Designing a nanobody against a hydrogenase maturation protease

This site on a hydrogenase maturation protease from Methanomicrobiales poses a problem of shape and polarity. It consists mostly of loops, where hydrophobic side chains lie among glycines and charged residues, and a binder has to cover the greasy parts without stranding a charge. All structures and binding outcomes here are computed predictions, not measurements.

Target sequence: MADKKTRIIACGNPLMGNDGVGPAVLDCLLADHPDLDAVEGGLGGLGLLPLIEDYDRVIIIDAMTGYGRKGDVRIFREPPDSRFFPMSLHDIGVVEALAVAKEIGYTTEVIIIAVEGGVIDTFGDTLDPEVRAVVPRVCRMVLEEWEKG

Starting nanobody: QVQLVESGGGSVQAGGSLRLSCAASGSTDGIALMGWFRQAPGKEREGVAALDLGAGKLYYADSVKGRFTVSLDNAKNTVYLQMNSLKPEDTALYYCAALGESIDADGEPSMPIYWGQGTQVTVSA

Numbering is sequential along each chain and follows no antibody scheme. At the outset, the nanobody's L33, F37, A50 and Y59 gather around target L15, M16 and F123. Its CDR3 runs across target P14, L43 and L51, with a backbone hydrogen bond from M111 to target E40. Binder R45 and E108 form salt bridges with target D125 and R7, respectively. Each mutant is compared with the parent sequence, the best design so far. Mutated positions are always the binder's.

1. Y to G at position 59 in CDR2, with E to N at position 101 in CDR3, is predicted to be very harmful. The mutant has no reliable docking position. Y59 covers target M16 in the parent sequence, whereas E101 only grazes target L43, so losing the aromatic ring is the likelier cause.

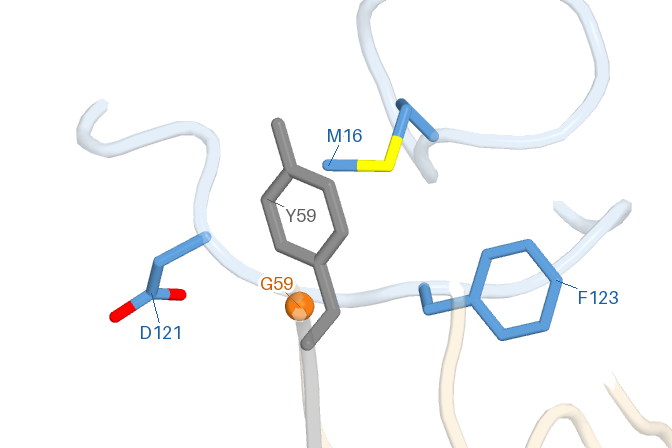
Y to G at position 59 near target M16, D121 and F123, with the old side chain gray, the new one orange and target residues blue. Throughout, dashed lines are the polar contacts of just the one model drawn; the description keeps to bonds found in a majority of the models.

2. With G to D at position 35 in CDR1 and A to M at position 50 in CDR2, the mutant underperforms badly in silico. M50 keeps the contact with target F123 and reaches target L89, but binder L33 loses F123 and binder Y59 loses target M16. D35 brings a carboxylate to the edge of target L15. Crowding and a charge in hydrophobic surroundings may both contribute.

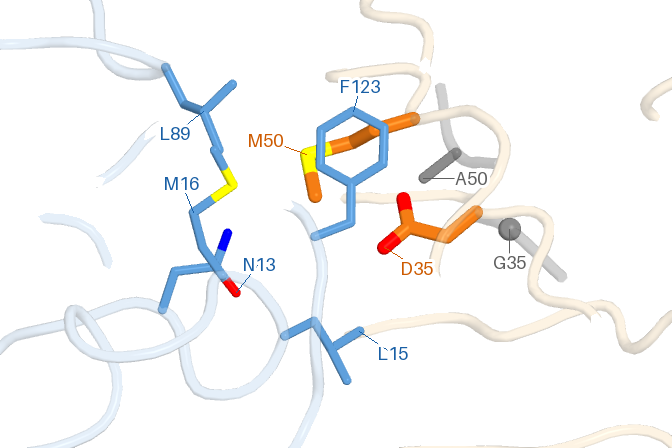
A to M at position 50 and G to D at position 35, with target L15, M16, L89 and F123.

3. The combination of L to F at position 33, A to L at position 98, L to Y at position 99 and E to V at position 101 is predicted to be severely harmful. No dependable complex emerges. The first three mutations add bulk beside target P14, L15 and F123, which could hold the surfaces apart.

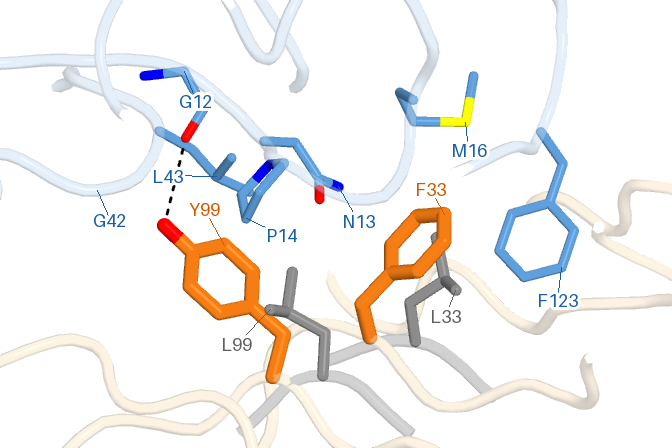
L to Y at position 99 and L to F at position 33, with target P14, M16, L43 and F123.

4. Changing A to L at position 50 and M to R at position 111 gives a mutant that underperforms by a wide margin in silico. Its placement is uncertain. M111 normally lies against target G42 and L43, a poor setting for a charged guanidinium, and leucine may be too large beside target F123.

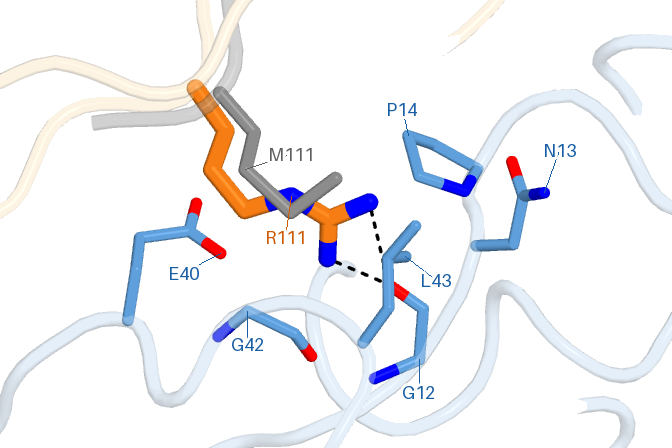
M to R at position 111, with target P14, E40, G42 and L43.

5. L to S at position 33 and Y to W at position 59 are together predicted to be very harmful. The model cannot settle on a binding mode. Serine gives up the hydrocarbon that meets target L15 and F123, and tryptophan may not fit the space by target M16.

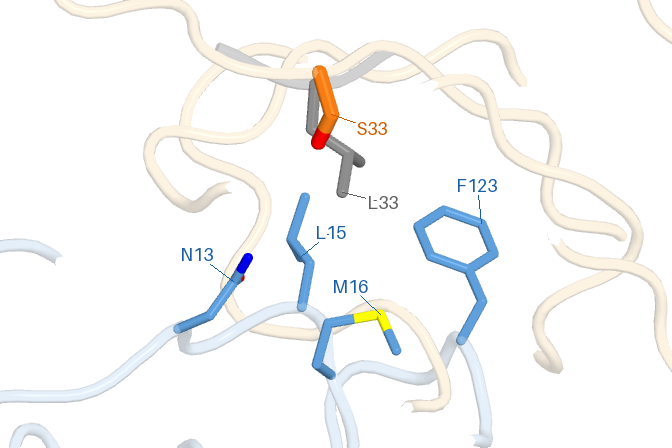
L to S at position 33, overlaid on the parent sequence's pose, with target L15, M16 and F123.

6. This mutant carries G to Y at position 35, E to L at position 101, E to D at position 108 and I to Y at position 113, and it underperforms heavily in silico. It has no trustworthy pose. Rings now occupy a glycine position near target F123 and an isoleucine position against target P14 and L15, so overfilling is plausible.

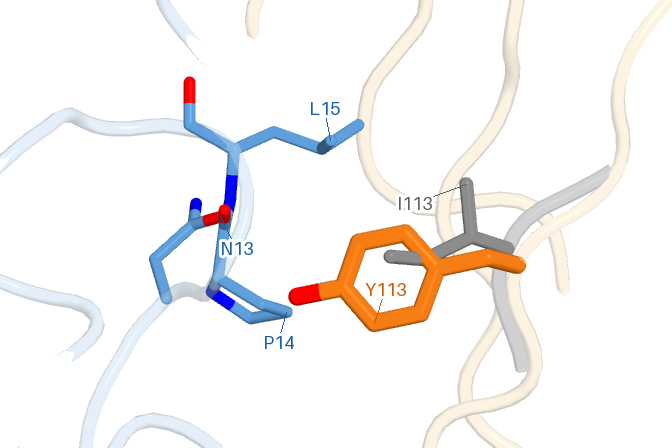
I to Y at position 113, overlaid on the parent sequence's pose, with target N13, P14 and L15.

7. E to Q at position 101 and S to R at position 110, both in CDR3, are predicted to be helpful. The contacts do not explain why: Q101 has no persistent partner, and R110 only brushes target E40, as the serine does. A more positive loop may suit this acidic target. Both mutations enter the parent sequence.

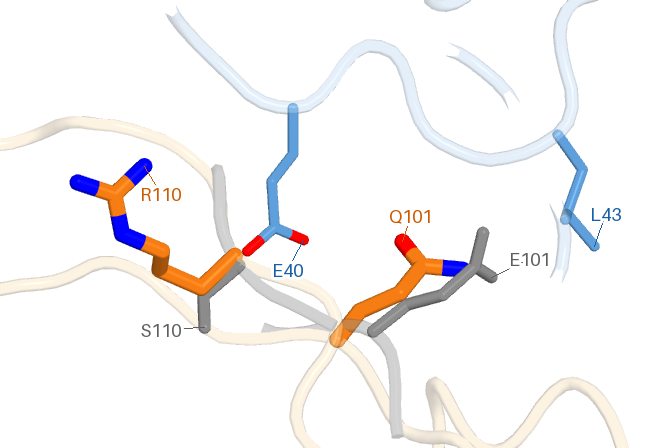
S to R at position 110 and E to Q at position 101, with target E40 and L43.

8. With L to I at position 33, G to L at position 35, L to M at position 99 and E to T at position 108, the mutant underperforms sharply in silico. Its docking is unresolved. The mutations alter side chains facing target P14, L15, M16 and F123 and remove the salt bridge to target R7, so no single cause can be picked out.

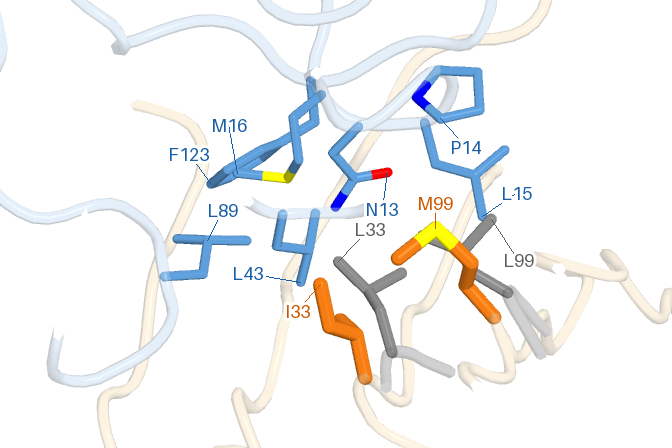
L to M at position 99 and L to I at position 33, with target P14, L15, M16 and F123.

9. A mutant combining A to I at position 32, L to M at position 33, G to N at position 56 and P to I at position 109 outperforms the parent sequence in silico. In CDR1, I32 rests on target L43, which alanine hardly reaches, while M33 keeps target M16 and F123 but releases L15. I109 retains target L51 and adds G41, and N56 has no lasting contact. Wider hydrophobic coverage is a reasonable explanation, and all four mutations are carried forward.

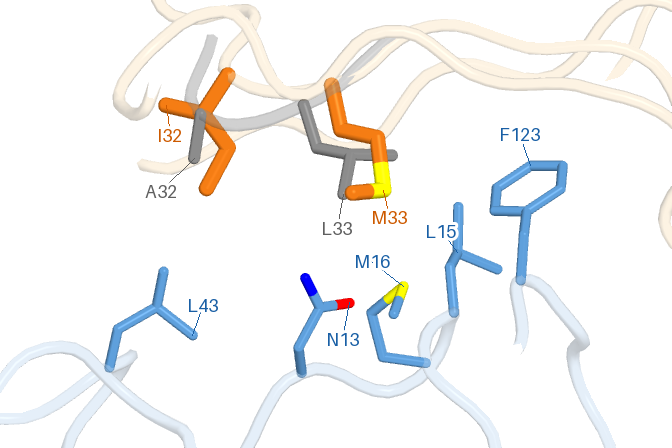
L to M at position 33 and A to I at position 32, with target L15, M16, L43 and F123.

10. L to F at position 99, paired with I to N at position 109, is predicted to be strongly harmful. F99 adds target N13 and L43 to leucine's contacts with P14 and L15, while N109 stays by target L51 but loses G41. The ring may be wedged in too tightly, and an amide is a poor partner for leucine.

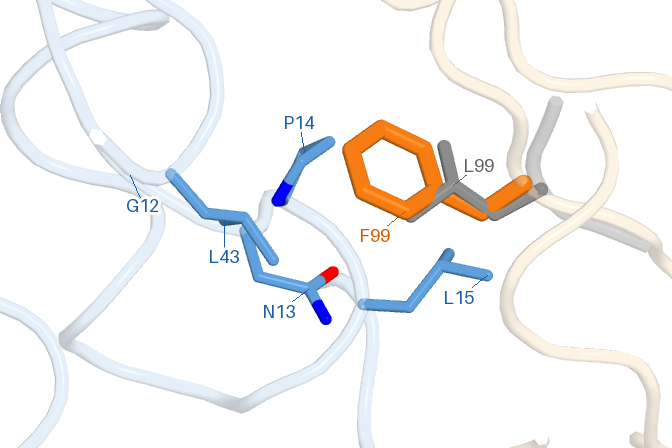
L to F at position 99, with target N13, P14, L15 and L43.

11. Introducing A to Y at position 50 and R to W at position 110 makes the design underperform greatly in silico. Y50 spans target M16 and F123, and binder Y59 switches from M16 to F123, as though displaced. W110 stays marginal to target E40 and gives up the positive charge.

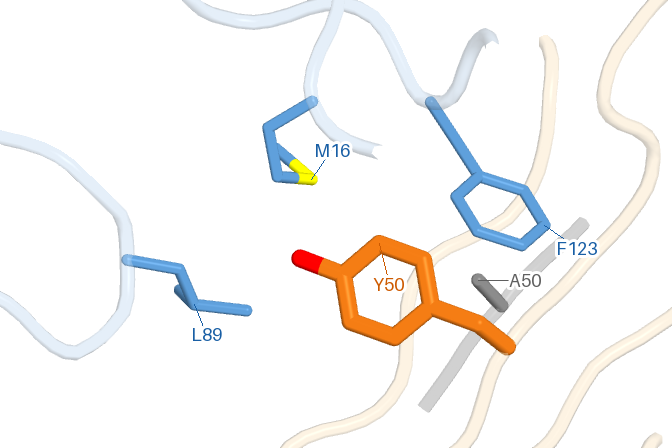
A to Y at position 50, with target M16, L89 and F123.

12. G to D at position 30 and E to L at position 108 are predicted to be helpful. By this stage E108 no longer holds its salt bridge to target R7 and only skims target V39. Leucine sits firmly against that valine, a better chemical match. D30 has no steady partner, so L108 is the likelier contributor. Both join the parent sequence.

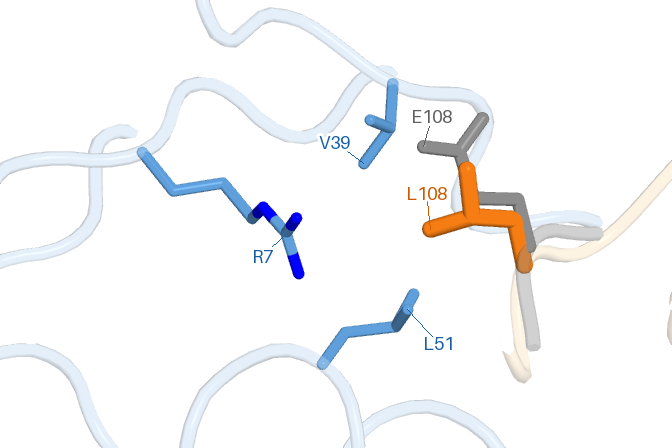
E to L at position 108, with target R7, V39 and L51.

13. The mutant with I to M at position 32, M to F at position 33, Q to I at position 101 and L to Y at position 108 underperforms in silico. M32 lets go of target L43, and F33 trades target F123 for N13 while keeping M16. I101 gains L43 and Y108 keeps target V39, but apparently these do not compensate for the CDR1 losses.

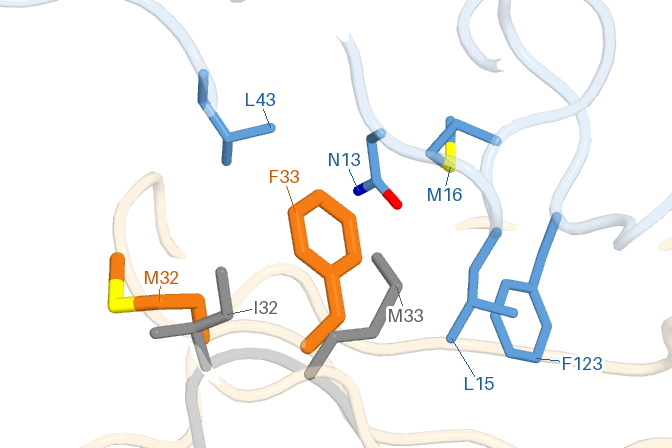
M to F at position 33 and I to M at position 32, with target N13, M16, L43 and F123.

14. Taken together, M to F at position 33, A to M at position 50, A to D at position 98 and I to V at position 113 are predicted to be very harmful. F33 loses target M16 and F123, the shorter V113 loses target P14, and D98 sets a charge near target L15. M50 gains L15, and new hydrogen bonds form to the backbone of target F123 and L43, evidently without offsetting the losses.

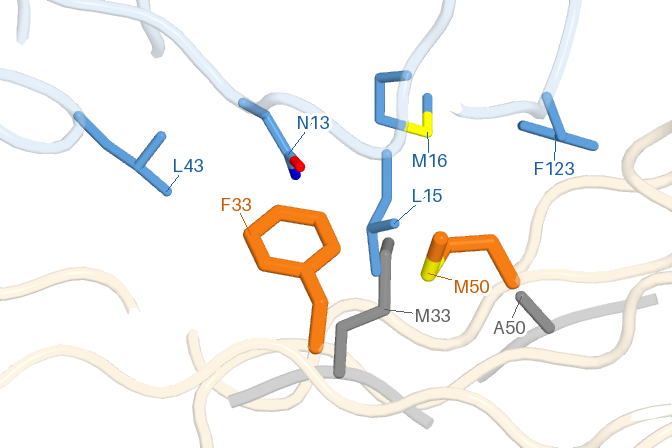
M to F at position 33 and A to M at position 50, with target L15, M16, L43 and F123.

15. G to Y at position 35, with G to N at position 107, underperforms markedly in silico. Y35 hydrogen bonds to target N13 and contacts L15 and F123, and N107 meets target P50. However, binder M33 and F37 both lose target F123, and M33 also loses M16. The tyrosine seems to gain its contacts at its neighbours' expense.

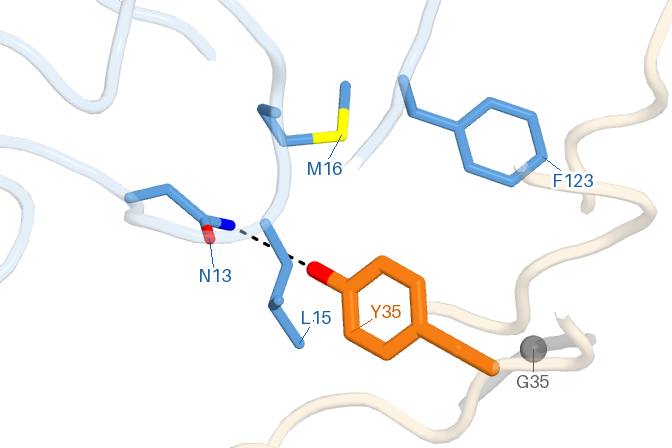
G to Y at position 35, with target N13, L15, M16 and F123.

16. D to S at position 29 and N to G at position 56 are predicted to be harmless, with about the same result as the parent sequence, which is retained. Neither position engages the target before or after. This suggests that N56 contributes little to the gain in mutant 9.

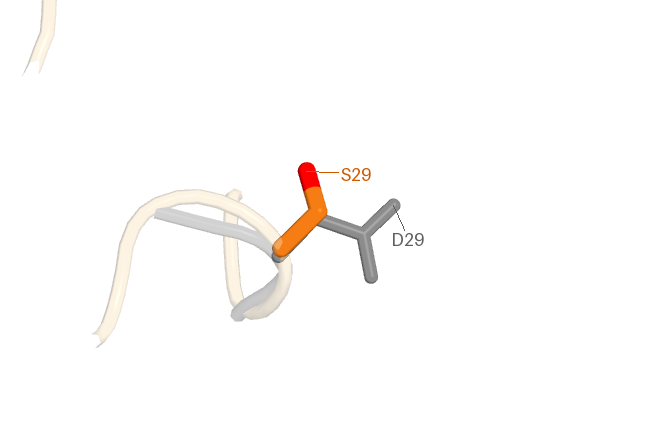
D to S at position 29, with no target residue close enough to draw.

17. Finally, A to F at position 50 and A to Y at position 55 are predicted to be highly harmful. F50 adds target L15 to its contact with F123, but binder M33 loses F123. Since Y55 stays clear of the target, suspicion falls on position 50, where every larger side chain tried belongs to a much poorer mutant.

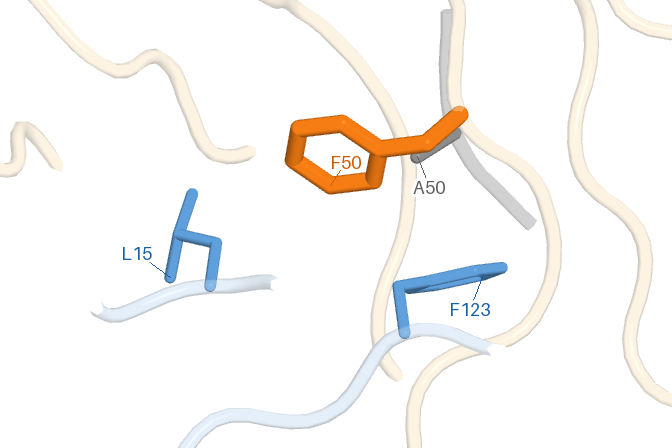
A to F at position 50, with target L15 and F123.

The best design is mutant 12, which accumulates the mutations of mutants 7, 9 and 12. It far outperforms the starting nanobody in silico, and its interface is modelled with confidence.

Final sequence: QVQLVESGGGSVQAGGSLRLSCAASGSTDDIIMMGWFRQAPGKEREGVAALDLGANKLYYADSVKGRFTVSLDNAKNTVYLQMNSLKPEDTALYYCAALGQSIDADGLIRMPIYWGQGTQVTVSA

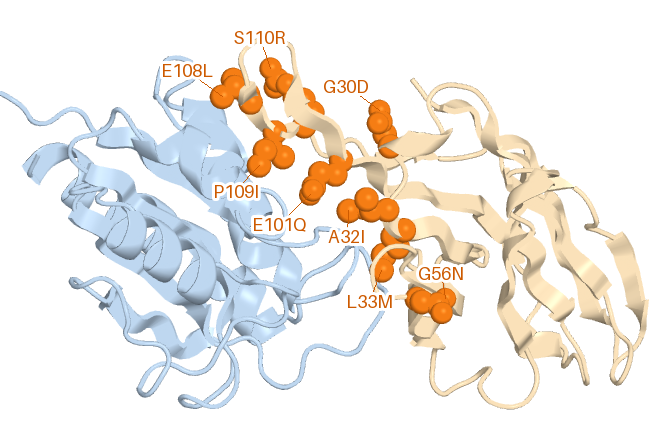
The final complex, with the target pale blue, the binder pale orange and side chains that differ from the start as orange spheres.

The predictions favor a binder that preserves the fit around target P14, L15, M16 and F123. That means flexible M33, aromatic F37 and Y59, and aliphatic L99 and I113, with G35 and A50 left small. Binder R45 and W115 hold target D125, while M111 covers target G42 and L43 and bonds through its backbone to E40.

The predicted gains come with aliphatic side chains further out: I32 on target L43, L108 on V39, and I109 on G41 and L51. Neutral Q101 with positive R110 is also favored. Because mutations are always tested in groups, these individual preferences are inferences. The predictions argue against bulk at positions 35 and 50, rings at 33 and 99, polar groups against the hydrophobic patches, and new contacts that displace existing ones on target M16 and F123.